Mutating a minibinder against a Chitinophagaceae sorting domain protein

The target is a secretion system C-terminal sorting domain-containing protein from a Chitinophagaceae bacterium.

Target sequence: MVQWQVANETNVARYDVEKSSNGTQFERIGVVTAKQANNYQLADRKLLLGKNYYRIKAVDNDGKTTYSSIVLLEQNIVATLTVNAIPNPVHSELKIQATNLTAGNYSLRIIQANGSIVKEQRFSSNNALTSVTVPMVSFATGTYTIVITNAKGENLYSTQIQKL

Starting minibinder, our first baseline: SPPRRNFRWAPVHRYRYILEFDGRTLELPLTLLAFDDADADRAALERAREVARFVAREYGVRSVRVRLLGADPPEPARPVPQ

Predicted starting complex, target first:
Amino acid sequence: MVQWQVANETNVARYDVEKSSNGTQFERIGVVTAKQANNYQLADRKLLLGKNYYRIKAVDNDGKTTYSSIVLLEQNIVATLTVNAIPNPVHSELKIQATNLTAGNYSLRIIQANGSIVKEQRFSSNNALTSVTVPMVSFATGTYTIVITNAKGENLYSTQIQKL
Amino acid sequence: SPPRRNFRWAPVHRYRYILEFDGRTLELPLTLLAFDDADADRAALERAREVARFVAREYGVRSVRVRLLGADPPEPARPVPQ
């Protein structure tokens, strides 16, 4: 939604709402009749991803035009990484489920309380739900830290689980 | 050109929404221009629900849950230098 005010509506027939993705090439996305209302609005019903530059074109009864200033609104959908390690507590089998993990290669590490790495496993993702299963029957009872790193070695996720 | 008309853009409102489905989350930052805070809140929610319906179609899921994480204080619109 974009709202604007106009203090002087003398001889205005309509307002054309214009939008641009680059700030220089504008298209009309809506038309609002001038009704001496001072306040006006338009809902931009297209999905607004990226840069959205808006301006108002006032069109007078005689066809003369005037423009508002340009305003920039940015909108993006951002995938949020979510990781679950289930069940916790675990007895026999741990499942790591990652949602919105960027396509690429990753490393899963399981670390004992003393800092020793007891499992290291590589896996890949394709931006879908990624599931990695780790047998835990042979692991000693205690607290373990689960760490996921990307190919650059950056830590993306860590949590603690209890092995029964 | 004739003297410029006195245009005034409404303040900028920024919202952070979360879209949740099938164990996934998508963060949806929304911006809009509104003079009234209640109008802004309503319009942001309506927009988040529109995006949720789009996401449901694109991911082939039955529903997408919409949840508001937070909103920034409104701030004056800043014109882009020309």

All structures and binding effects here are computed rather than measured, and may be mistaken.

With R8→S, R24→Y and L33→I, all on strands, is the binder predicted to become less sticky toward the target? Yes, less sticky. S8 keeps its backbone hydrogen bond to target Q5 but loses arginine's side-chain grip on it. Y24 adds packing on target L129, while I33 gains target V71 and loses M1 and V2. The losses may outweigh the gains, but no single mutation can be blamed.

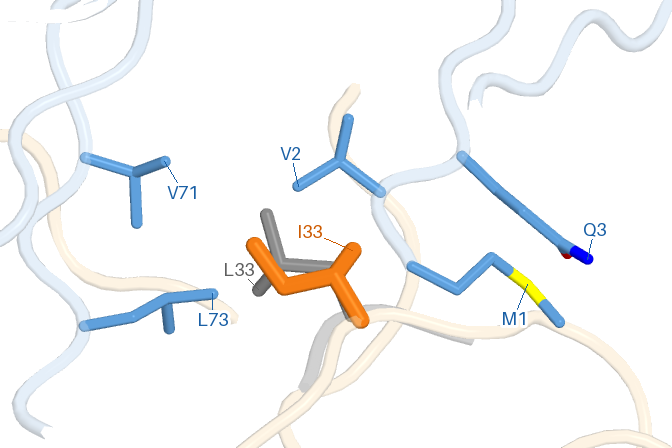
L33→I beside target M1, V2, Q3, V71 and L73, with the old side chain gray, the new one orange and the target blue. These views use one predicted model apiece and draw its polar contacts as dashes; the description keeps to bonds found in a majority of the models.

Can the loop mutant R4→P out-bind the baseline? No, it is predicted to tie. The arginine has no steady contact, and proline only grazes target N8, so there seems little to lose.

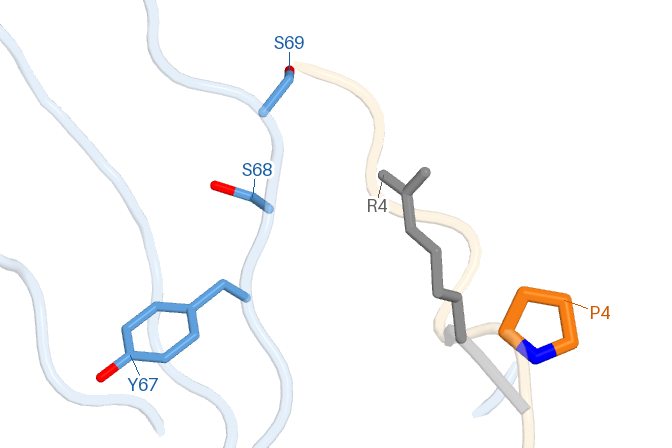
R4→P with target Y67, S68 and S69.

Would you say R78→K, in the binder's tail, raises predicted binding? It doesn't; binding is flat. Both side chains are positive and only brush target I70 and V71.

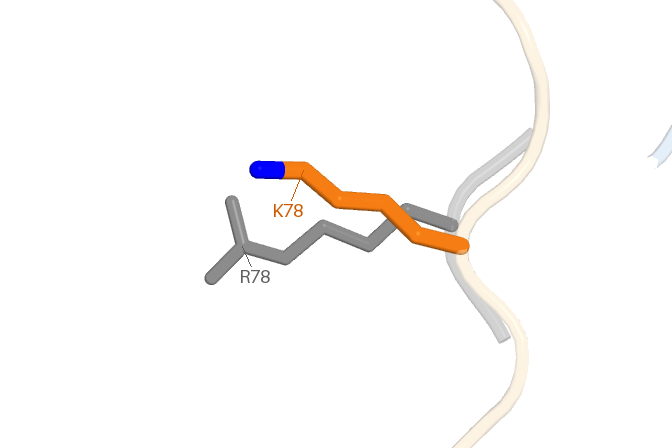
R78→K, with no target residue near enough to draw.

What do you predict for complex formation with R8→S, L33→F and V80→I? It is predicted to be disfavoured. S8 again loses side-chain contact with target Q5. F33 gains packing on target V71 but drops its backbone bond to Q3, and I80, in the tail, loses V71. Both weaker mutants so far share R8→S, making it a suspect, though it is never tested alone.

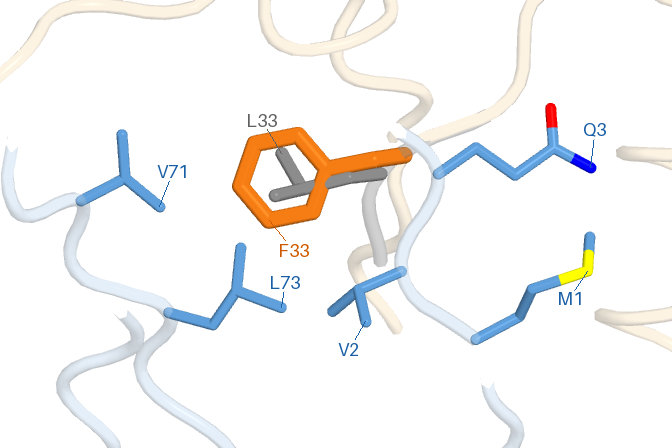
L33→F among target M1, V2, Q3, V71 and L73.

Do A10→L in a loop, with T25→E and T31→N on the third strand, strengthen binding? No, predicted binding gets far weaker, and the complex cannot be placed with confidence. In the baseline, binder A10 pairs its backbone with target Q3, T25 hydrogen-bonds to target T82 and N100, and T31 holds target L73, E74 and Q75. Leucine might crowd a snug spot, but without a reliable structure that is only a guess.

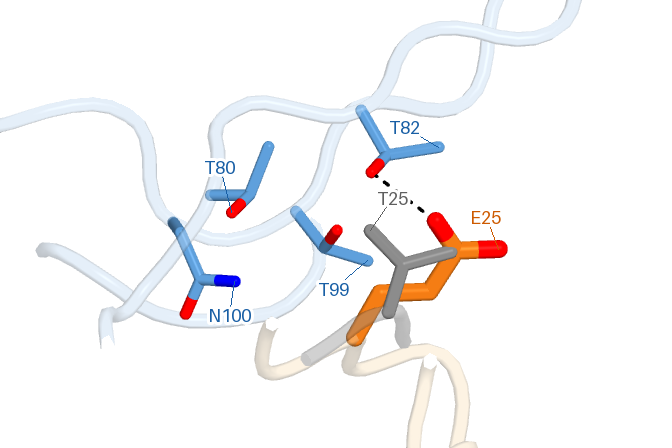
T25→E with target T80, T82, T99 and N100.

With T31→V alone, does the binder become less sticky? No, it is modelled as equally sticky. Valine resembles threonine without the hydroxyl. It still packs on target L73 but gives up the hydrogen bonds to E74 and Q75, suggesting that these add little net benefit.

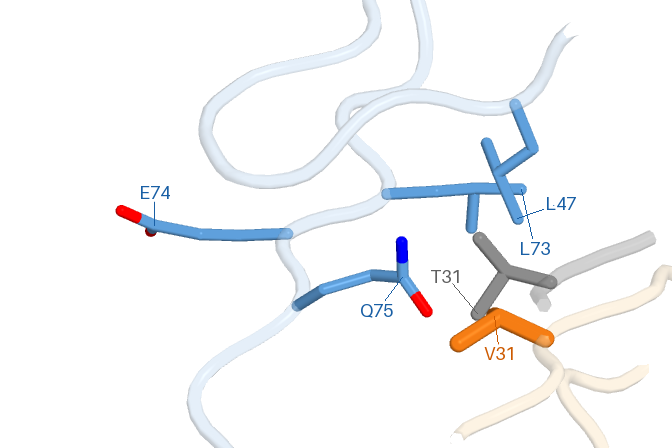
T31→V near target L47, L73, E74 and Q75.

Can the mutant with F7→I, F35→Y and V80→L out-bind the baseline? No, it is predicted to fall short. On the first strand, the smaller I7 gains target W4 but loses Y15 and Y67. In the loops, Y35 adds a hydrogen bond to the backbone of target Q5, while L80 loses target V71 and L72. Reduced nonpolar packing is a plausible cause.

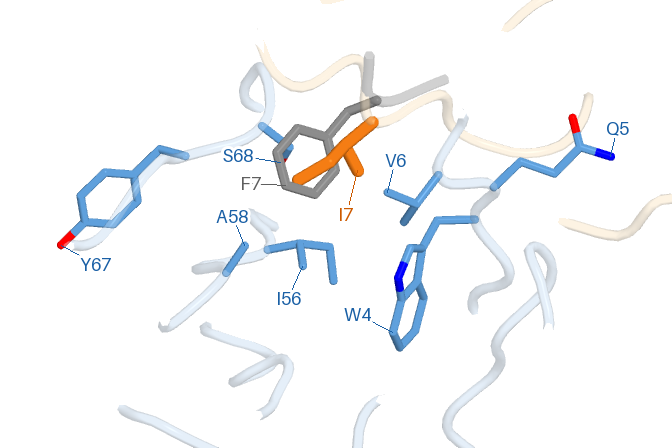
F7→I among target W4, Q5, V6, I56, A58, Y67 and S68.

Would you say the strand mutations N6→A, T25→F and T31→Q raise predicted binding? They do, and this mutant becomes the baseline. A6 keeps the backbone bond to target A7. F25 trades threonine's hydrogen bonds for backbone pairing with target L81 and packing on L81 and Y157. Q31 still touches target L73 and bonds to E74's backbone, and binder R16 gains a salt bridge to target E154. Burying the new ring may help, but the credit belongs to the set.

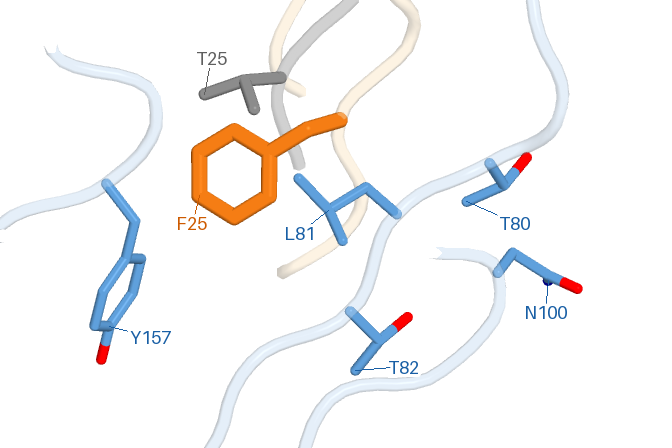
T25→F with target T80, L81, T82, N100 and Y157.

What do you expect for complex formation with F7→M, L28→I and R78→K? It is predicted to be unaffected, so the baseline stays. Flexible methionine keeps the ring's partners, including target Y15 and Y67, and adds T66. On the third strand, I28 settles against target I77, while K78 remains peripheral. Position 7 apparently need not be aromatic if it fills the same patch.

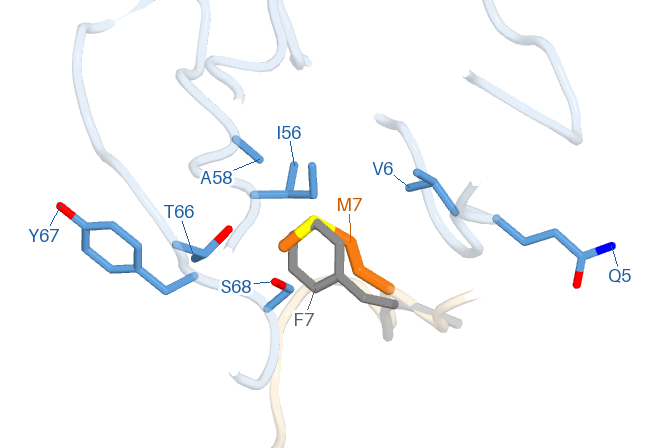
F7→M among target Q5, V6, I56, A58, T66, Y67 and S68.

Does L32→K, on the third strand, strengthen binding? No, predicted binding gets weaker. Leucine only skims target M1 and L73, and lysine only M1, which hardly explains the drop. A charge may sit poorly beside these nonpolar residues, and the salt bridge from binder R16 to target E154 also disappears.

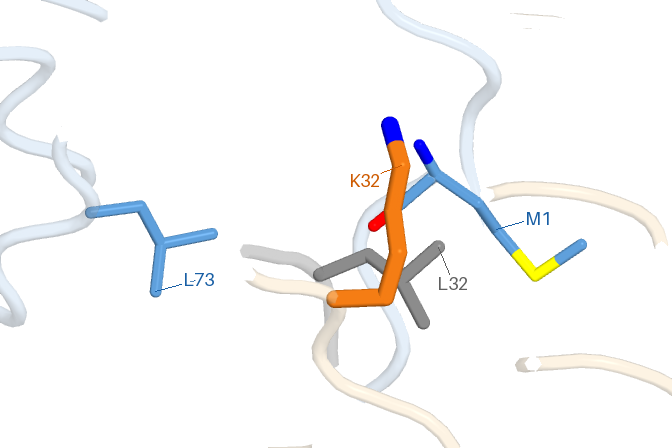
L32→K beside target M1 and L73.

With the helix mutation R47→Q, does the binder become less sticky? No, it is predicted to become stickier, and we carry this forward. Like arginine, glutamine packs on target L47 and hydrogen-bonds to Q75, while binder L28 and P29 gain packing on target Q75 and V78. Removing a positive charge near target R45 and K46 may ease repulsion, though the contacts do not establish this.

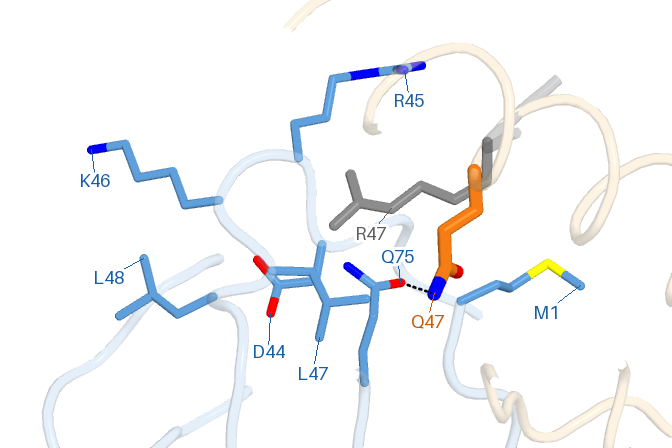
R47→Q with target M1, D44, R45, K46, L47, L48 and Q75.

Can the mutant with A6→N, F7→Y and F35→D out-bind the baseline? No, it falls short in the prediction. The restored N6 makes the same backbone bond as alanine. Y7 hydrogen-bonds to target T66 but loses Y15 and A58. D35 bonds to target Q5 and N39 but gives up the ring's packing on W4, Q5 and N39. The new polar contacts seem not to repay the lost packing.

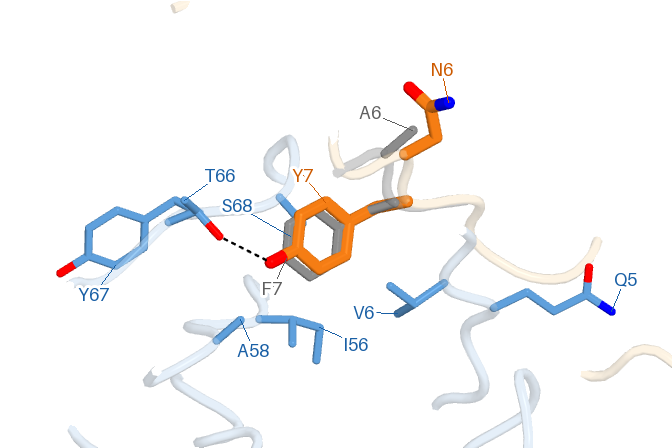
F7→Y and A6→N with target Q5, V6, I56, A58, T66, Y67 and S68.

Would you say P29→Y, on the third strand, raises predicted binding? It does, giving us a new baseline. Proline packs on target V78 but has no backbone NH to donate. Tyrosine keeps that packing and forms a backbone bond with target N76, and binder Q31 now pairs with target E74. The gain probably comes from more complete strand pairing, perhaps more than from the ring itself.

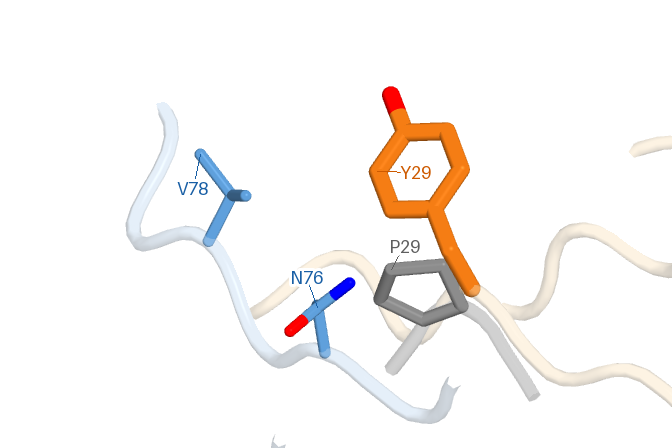
P29→Y beside target N76 and V78.

What do you predict for complex formation when the tail carries P79→N? It is predicted to be unaffected. Both residues rest on target S69, and asparagine adds a hydrogen bond to it. In a loop, such a bond may be worth little more than the bonds to water it replaces.

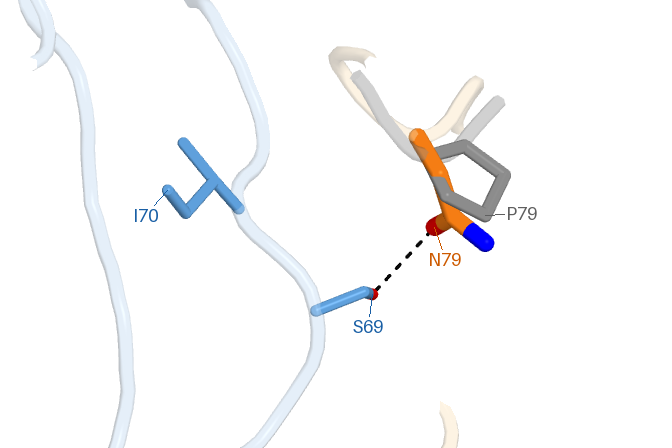
P79→N beside target S69 and I70.

Does L30→F, on the third strand, strengthen binding? No, predicted binding stays about the same. Leucine only grazes target E74 and Q75. Phenylalanine packs on Q75, but binder Q31 loses packing on E74 and binder Q47 loses a bond to target M1, so the changes may cancel.

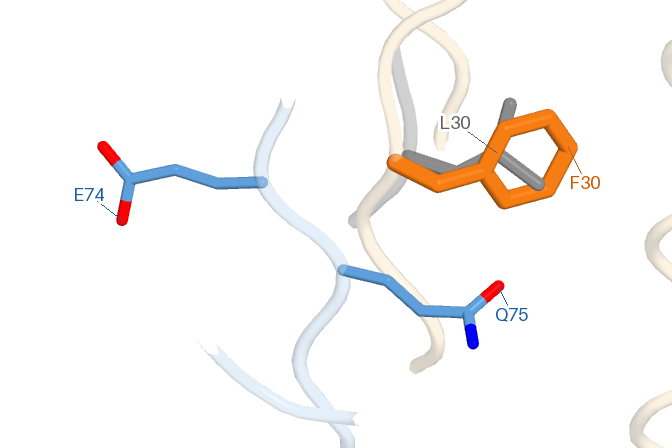
L30→F beside target E74 and Q75.

The best design carries N6→A, T25→F, P29→Y, T31→Q and R47→Q. It is predicted to bind far better than the start, with a confidently modelled interface.

Final sequence: SPPRRAFRWAPVHRYRYILEFDGRFLELYLQLLAFDDADADRAALEQAREVARFVAREYGVRSVRVRLLGADPPEPARPVPQ

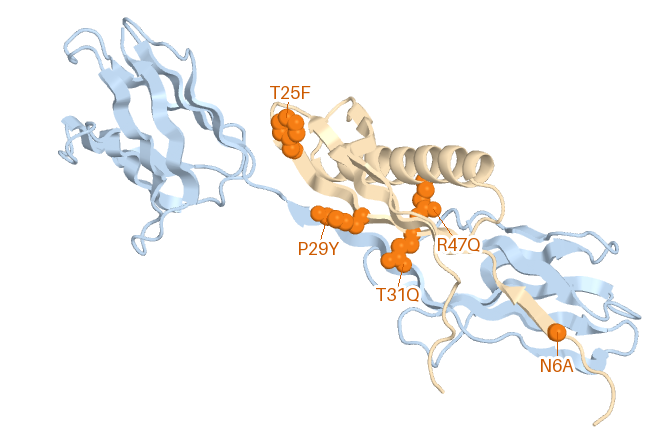
The final complex, with the target pale blue, the binder pale orange and side chains that differ from the start as orange spheres.

So what does this target want? The predictions favor backbone pairing along two stretches: binder residues 6, 8, 10 and 33 with target M1 to A7, and binder residues 27, 29 and 31 with target V78, N76 and E74. Position 29 does better with a residue that can donate a backbone hydrogen bond.

They also favor broad nonpolar packing: phenylalanine or methionine at binder position 7 against target V6, Y15, I56 and Y67, L33 against target V2 and L73, F35 against target W4, and V80 against target I70 to L72. Binder W9, lying on target W4, Y54 and I56, and R5, salt-bridged to target D60, look central but are never mutated. Neutral glutamine is preferred to arginine at 47, and F25 and Q31 belong to a favorable set. Positions 4, 30, 78 and 79 tolerate the substitutions tried.

The predictions argue against lysine at 32 and, above all, against combining L10, E25 and N31. Less certainly, since these mutations come in groups, they discourage shortening R8 or trading packing at 7 and 35 for polar contacts.